# Side-chain swaps in a minibinder against a cysteine hydrolase

The target is a cysteine hydrolase from an Anaerolineae bacterium.

Target sequence: MKTALLVIDAQANMFDEEFCVYNAEKITKNICALIAKAREIGTHLIYIRNNGGEDGPDQPNTPGWEIHTPFAPLPEEKIVDKTSADAFENTDLQEILDKQKIEYLIIAGMQSEVCITTIGERAVALGYQLTLVEDAHTTFDFDDLRATDAIQTANEKFSEIASCKKTGEIFF

Starting binder: MSFEYMTRQNFVRYFIKQLRKIARNKDLSDDDRARAEELLDALSKVSYDSDEADVVIEAARQFVRRFR

Predicted structure:
């Protein structure tokens, strides 16, 4: 069964010193470990990158839009740019996966309650087998939603409709 | 959680960062720094699931652009 690792919205603006995602240091370590494992085995690695609006933190061709430096893609690794929470919507993602005969997706990145959840649910609905790396996704703390609650909700959802595993339990 | 909700959160956190720089810049007029503080207060009170947030976000965008 052919596998791809999706690294979702792991962009520099998420790691800004003033406004940083919850548990950024641990999440960086875990995502770097996933990337290293995928590269060592030759597993397909695809970056999903959000193209945000004008004057925003992830506006295309600005520093905040770029993939976070510790995760920097290699030249042969694909980047899929998206303009909605659903990376399959109006993108080449499914065509890329089908061409490579991918049947299994392992997902990590941001934001737990938005793009992670939306992409994961869509992948399951499209018939992919899915694992959410339960300690390799995060989001921001906001007054109306604690990051820890958002992470737990996503992990509970995907433990029921798919699979959840820790970074150390991922084998490509 | 909707993509529009996330988009509002992204703009709010980004403009708060920019407005704090303006408010702290002693080379700017008292009026400009006071306007920055007014917008910071307004952004702190938005509801991310309301169109009213977009009005405040747009006001912040137009103000911040003047200091580029």

Every structure here, and every gain, loss or tie in binding, is a computational estimate rather than a measurement.

## K17R/R20N

On helix 1 of the starting binder, K17 forms a salt bridge with target D16 and rests against E18 and F19, while binder R20 pairs with E18. The K17R/R20N variant's predicted grip on the target is looser than before.

R17 keeps target F19 but trades D16 for a hydrogen bond to the backbone of target N13, and N20 makes no lasting contact. Binder K21 picks up D16, so the lost charge pair with E18 may be the greater cost, though the two swaps aren't separated.

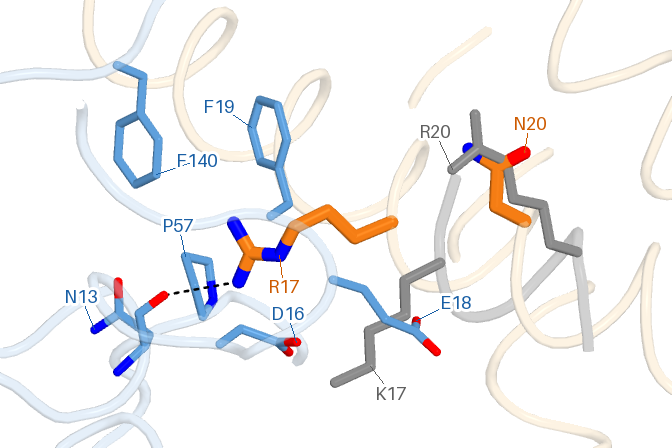
K17R/R20N beside target N13, D16, E18 and F19, with old side chains in gray, new ones in orange and target residues in blue. Each close-up shows one of several predicted models, with close polar atoms joined by dashes; a bond that most other predictions lack is treated as absent in the text.

## R13Q

Binder R13, in helix 1, lies against target F19, P57 and F140 and hydrogen-bonds to target N13. Carrying R13Q, the design is predicted to be a much weaker binder than the current lead, which is still the starting sequence.

No reliable bound arrangement emerges. Glutamine is shorter and uncharged, so it probably can't replace arginine's long reach between the target's aromatic rings.

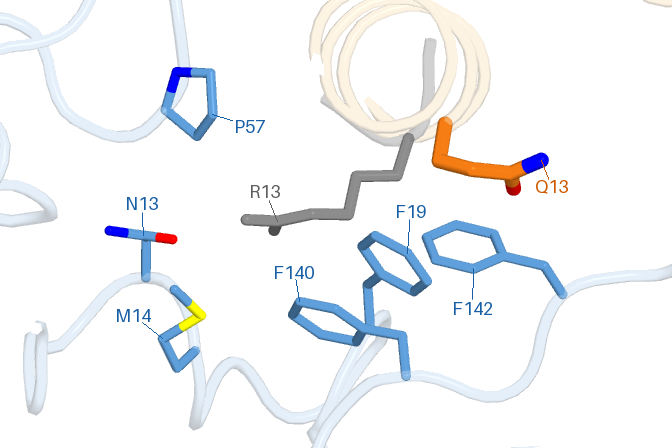
R13Q among target N13, F19, P57 and F140.

## F3W/R61V

F3, early in the binder's helix 1, nestles against target N50, T83, S84 and A85. R61, on helix 3, forms a salt bridge with target D55 and a hydrogen bond to the E54 backbone. Predicted binding with F3W/R61V worsens.

W3 touches target S84, A85 and V114, while V61 still meets D55 but makes neither polar interaction. Removing a positive charge from beside an acidic loop is a plausible cost, but this design alone can't assign blame.

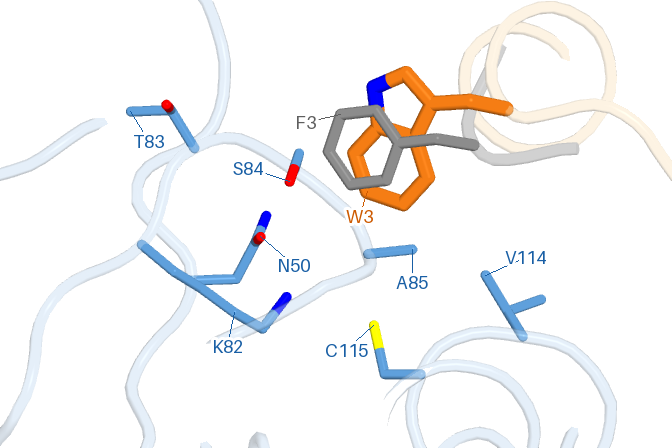
F3W with target N50, T83, S84, A85 and V114.

## M1Q/R61M

The binder's N-terminal M1 rests on target E113 and V114, and R61 holds target E54 and D55. The M1Q/R61M variant's modelled grip is looser than the current lead's.

Q1 keeps only E113, and M61 touches D55 without pairing with it. Binder F11 and Y14 also lose D55. Methionine offers much of arginine's length without the charge, and glutamine is a poorer partner for valine, so either swap could contribute.

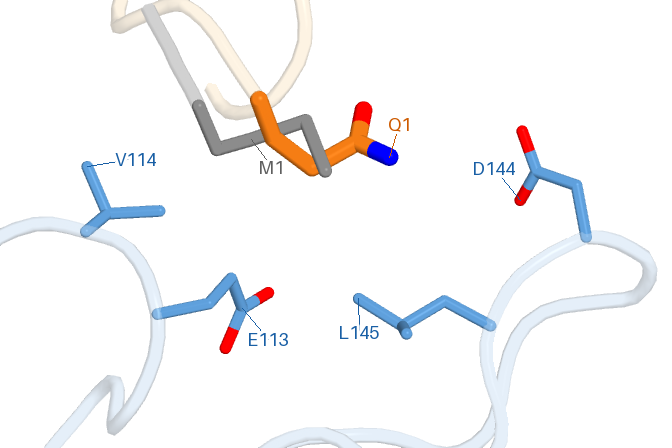
M1Q near target E113 and V114.

## M1H/R61Y

Here rings replace binder M1, which touches target E113 and V114, and binder R61, the partner of target D55. With M1H/R61Y, the binder is expected to be far weaker than the current lead.

The complex is too uncertain to read contacts from. Tyrosine cannot replace the salt bridge, but that alone doesn't explain why this pair fares worse than M1Q/R61M.

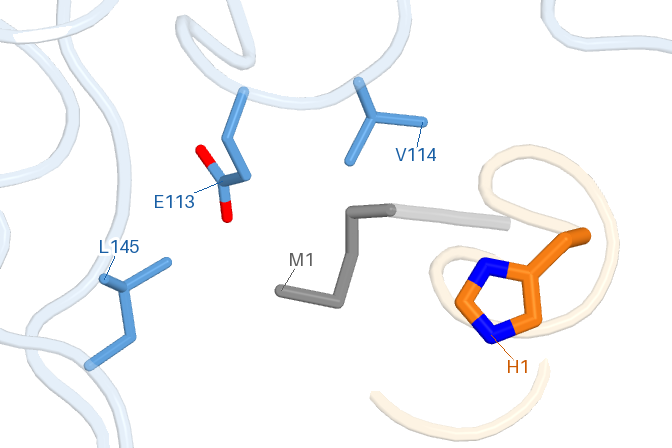
M1H near target E113, V114 and L145, with the variant laid onto the earlier design's pose.

## F15Y/K17R

In helix 1, binder F15 leans on target D55, while K17 pairs with target D16 and touches E18 and F19. Computed binding with F15Y/K17R worsens sharply.

The binder gets no dependable placement, so contacts offer no explanation. Both swaps look conservative, yet each changes size and hydrogen bonding. K17R has now appeared in two losing designs, both times with another swap.

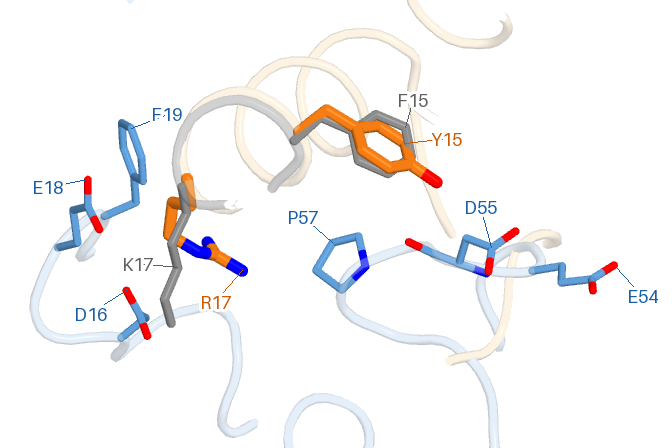
F15Y/K17R laid onto the earlier design's pose, near target D16, E18, F19 and D55.

## F3S/N10Q

Binder F3 fills the patch formed by target N50 and T83 to A85, and N10, two helical turns along, touches target P57. The F3S/N10Q variant's predicted grip is far looser than before.

There is no trustworthy bound structure to inspect. Serine would leave most of the ring's space empty, and glutamine may be too long for position 10.

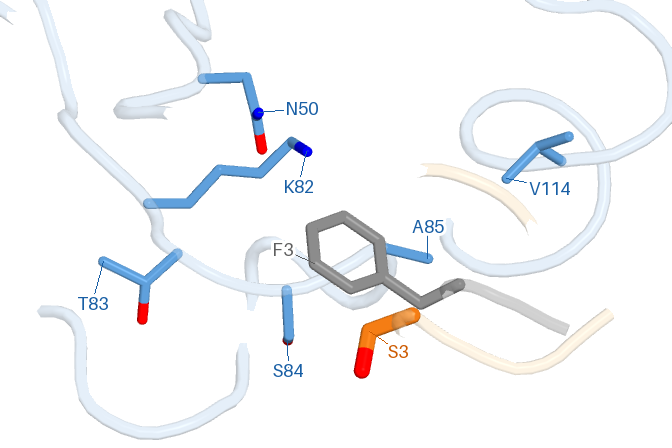
F3S beside target N50, T83, S84 and A85.

## R13I/R61Y

This design replaces two binder arginines: R13, which lies across target F19, P57 and F140, and R61, which pairs with target D55. Carrying R13I/R61Y, the binder is predicted to be much weaker than the current lead.

Its position on the target is unresolved. As with R13Q, a shorter side chain probably fails to span the aromatic patch, although R61Y could also be responsible.

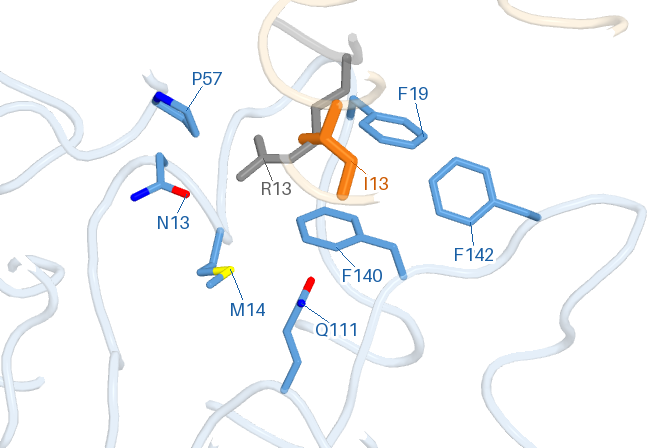
R13I among target F19, P57, F140 and F142.

## Y14F

Binder Y14, in helix 1, lies along the target loop at D55, G56 and P57, and this swap removes only its hydroxyl. Predicted binding with Y14F improves, and the design becomes the current lead.

F14 covers the same residues, which suggests that the ring does the work and the hydroxyl may cost more to bury than it repays. Elsewhere, binder F3 gains target V114 and C115, and binder Y5 hydrogen-bonds to D143. Binder R13 loses a hydrogen bond to target N13, so that bond seems dispensable.

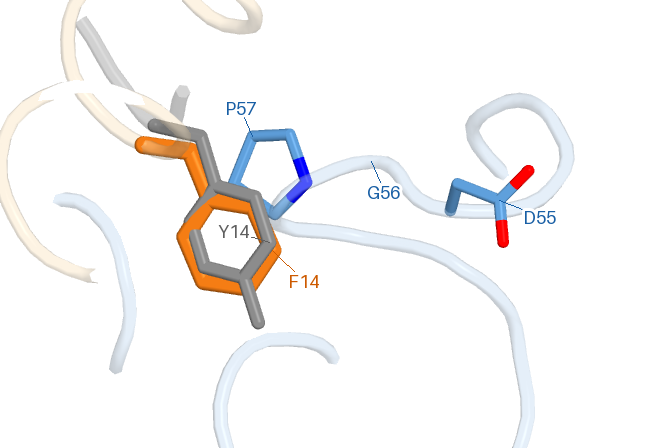
Y14F against target D55, G56 and P57.

## R61V

On the Y14F background, binder R61 still forms a salt bridge with target D55 and bonds to the E54 backbone. The R61V variant's computed grip is looser than before.

V61 keeps only simple contact with D55, and binder Y5 and F11 lose target D143 and G53, respectively. With the swap isolated, the likeliest reading is that this acidic loop favors a long, positively charged partner.

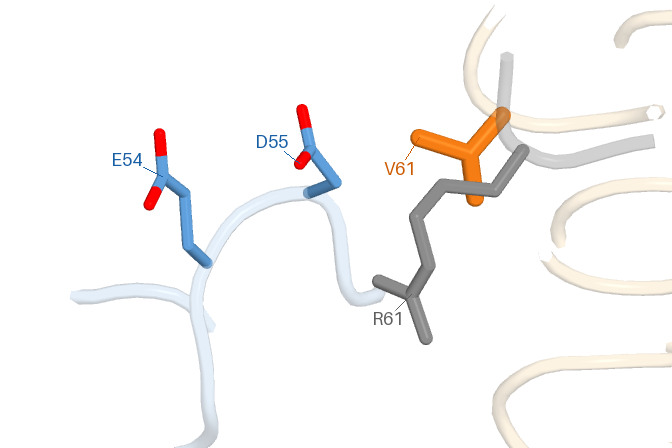
R61V next to target E54 and D55.

## F3W

In the current lead, binder F3 touches target N50, T83, S84, A85, V114 and C115. Carrying F3W alone, the binder is predicted to bind about as well as the current lead, so the swap isn't kept.

W3 holds T83 to A85 and gives up the rest. Its broader ring may make up for those losses. The tie also hints that R61V was the liability in F3W/R61V.

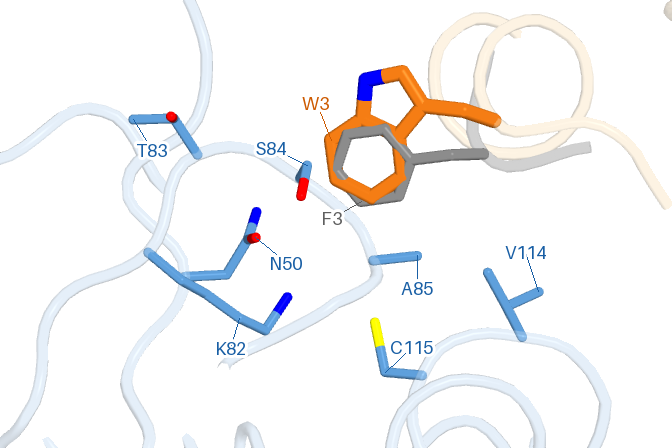
F3W with target N50, T83 to A85, V114 and C115.

## F11W

Binder F11, in helix 1, sits against target G53, G56 and P57. Modelled binding with F11W worsens greatly.

W11 stays on the loop, touching G53, D55 and G56, while binder F3 loses target T83 and C115, and binder Y5 switches from D143 to D144. These modest changes don't fully explain the drop. Glycines let a ring lie close to the backbone, and the bigger indole may disturb that fit.

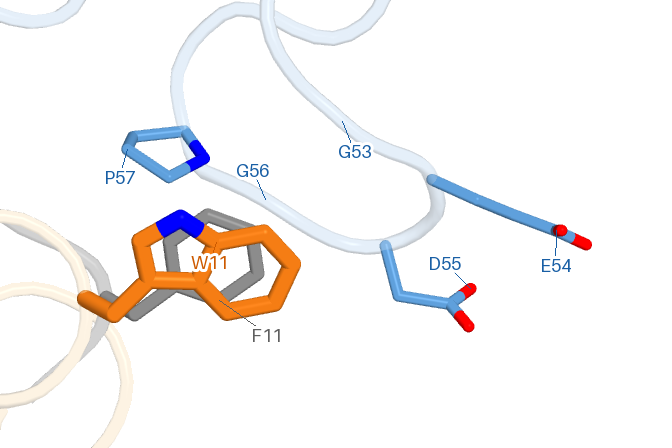
F11W along the target loop from G53 to P57.

## F3W/Y5R

Binder F3 occupies the patch around target T83 to A85 and V114, and nearby Y5 hydrogen-bonds to target D143. The F3W/Y5R variant's predicted grip is tighter than before, and both swaps join Y14F in the current lead.

W3 again rests on T83 to A85, and R5 forms a salt bridge with target D144. Since F3W alone ties on the same background, the gain probably comes from Y5R, at least in the presence of W3. A positive charge suits this pair of aspartates.

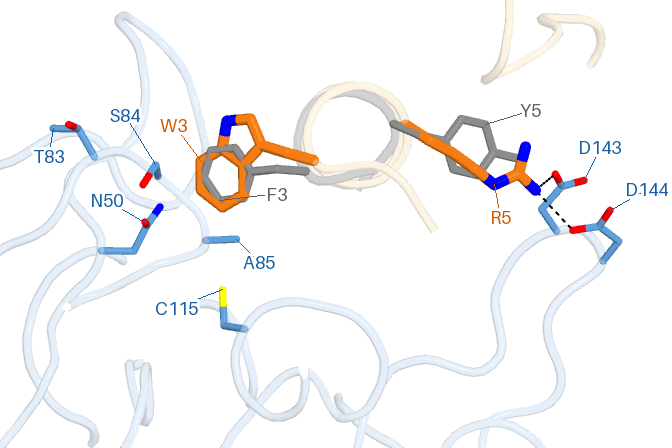
F3W/Y5R with target T83 to A85, D143 and D144.

## Q9L/F15Q

In helix 1, the binder's polar Q9 touches the target's aromatic F142, while its aromatic F15 touches the target's charged D55. Carrying Q9L/F15Q, the binder is expected to be stronger than the current lead, and it takes over that role.

L9 lies against F142, and Q15 hydrogen-bonds to the D55 backbone. Binder W3 gains target V114 and N10 bonds to target Q111, though R61 loses its bond to E54. Each swap seems a better chemical match for its neighbor, but neither can be credited separately.

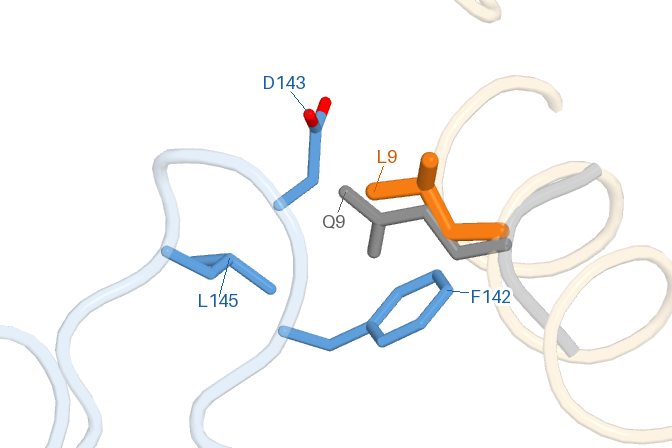
Q9L beside target F142, D143 and L145.

## W3Q/N10L

Binder W3 now covers target T83 to A85, V114 and C115, and N10 hydrogen-bonds to target Q111. Predicted binding with W3Q/N10L falls steeply.

Q3 touches only A85, and L10 meets target F140 and F142 instead of Q111. Binder M1 also comes off target E113 and V114. Losing both the ring and the hydrogen bond probably loosens the start of helix 1.

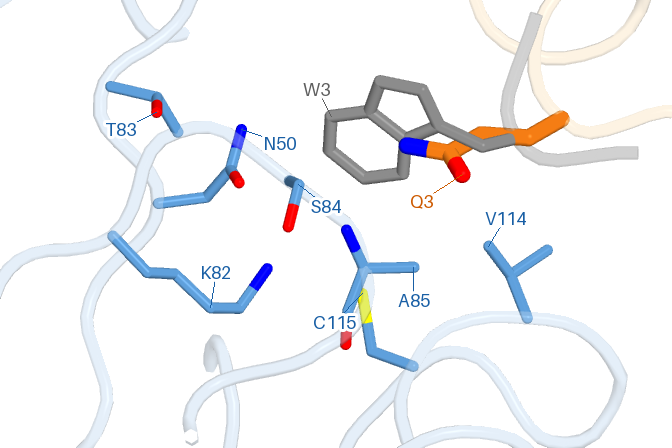
W3Q near target T83 to A85, V114 and C115.

## F11S/F14I

Binder F11 and F14 both lie on target D55 and G56, with F14 also covering P57. The F11S/F14I variant's modelled grip is much looser than before.

S11 has no stable contact, I14 keeps only P57, and the binder shifts on the target. Binder R5 finds new partners, while W3 loses target V114 and C115. Small or branched side chains apparently can't reproduce the flat surface that the two rings offer this loop.

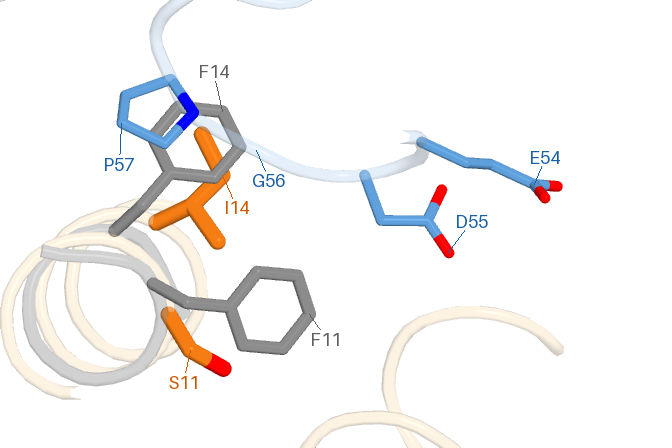
F11S/F14I against target E54 to P57.

## F14R/Q15Y

Binder F14 covers target D55 to P57, and Q15 bonds to the D55 backbone. With F14R/Q15Y, the binder is predicted to be far weaker than the current lead.

R14 hydrogen-bonds to the target G56 backbone in place of the ring's packing, Y15 only grazes D55, and binder R61 no longer rests against D55. A new hydrogen bond and a positive charge near this acidic loop seem too little to repay what the pair removes.

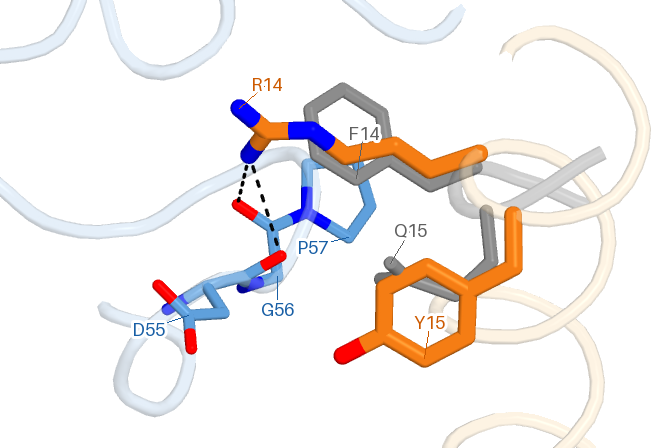
F14R/Q15Y by target D55, G56 and P57.

## W3Q

This design changes only binder W3, the ring on target T83 to A85, V114 and C115. Computed binding with W3Q worsens.

Q3 touches S84 and A85 and bonds to the A85 backbone, while binder M1 loses target V114. The polar bond seems worth less than broad aromatic contact. The drop is smaller than with W3Q/N10L, which suggests that N10L adds harm in that pair.

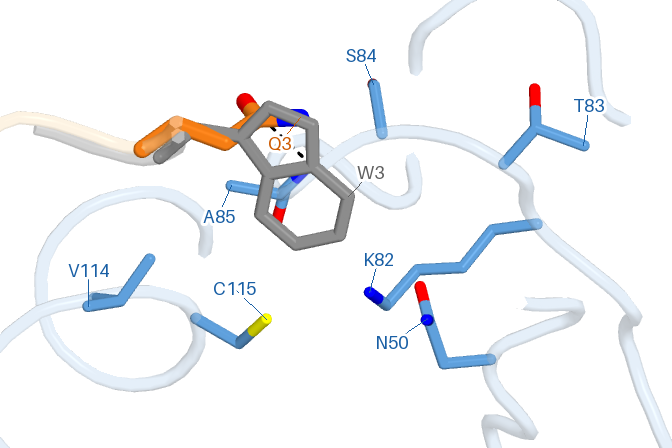
W3Q with target T83, S84, A85 and V114.

## N10I/Y48W

Binder N10 bonds to target Q111, and Y48, in a binder loop, rests on target F142 and D143. The N10I/Y48W variant's predicted grip is far looser than before.

I10 touches target P57 but can't make the hydrogen bond, and W48 finds no consistent partner. Binder M1 loses target E113 and V114, and I16 loses F19. A hydrophobic residue at position 10 again accompanies a large loss, though Y48W may share the blame.

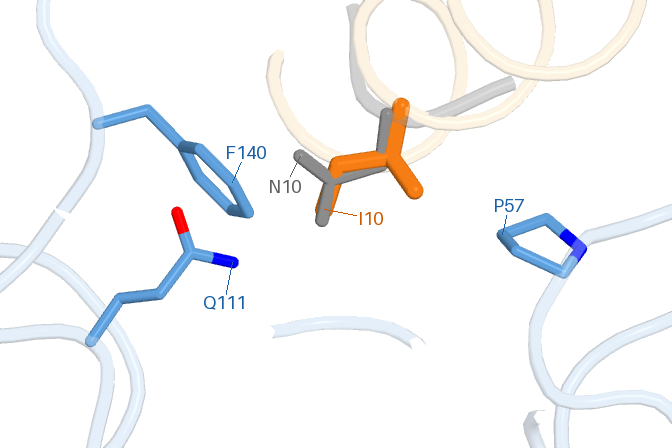
N10I among target P57, Q111 and F140.

## The final design and what the target wants

The best design overall is F3W/Y5R/Q9L/Y14F/F15Q. It is predicted to bind far better than the start, with a confidently modelled interface.

Final binder: MSWERMTRLNFVRFQIKQLRKIARNKDLSDDDRARAEELLDALSKVSYDSDEADVVIEAARQFVRRFR

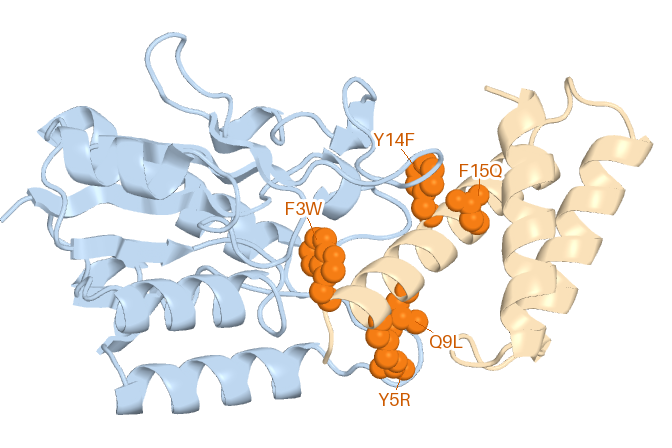
The final complex, with the target in pale blue, the binder in pale orange and the side chains changed from the start as orange spheres.

The predictions favor an interface carried by binder helix 1, with aromatic rings at two sites. Position 3 takes phenylalanine or tryptophan against target T83 to A85 and V114, and phenylalanines at 11 and 14 suit the target loop around G56. Binder R13 is best kept against target F19, F140 and F142.

They also favor positive charges facing the target's acids: binder R5 at D143 and D144, and binder R61 at D55. On evidence from paired swaps only, they prefer binder K17 and R20 at target D16 and E18, leucine at 9 against F142, asparagine at 10 for Q111, and glutamine at 15 for the D55 backbone.

The changes they disfavor most clearly are shortening binder R13, neutralizing R61, enlarging F11 to tryptophan and replacing the ring at position 3 with a smaller polar side chain. Designs that replace N10 or remove the ring at 14 also fare very poorly, though always alongside a second swap.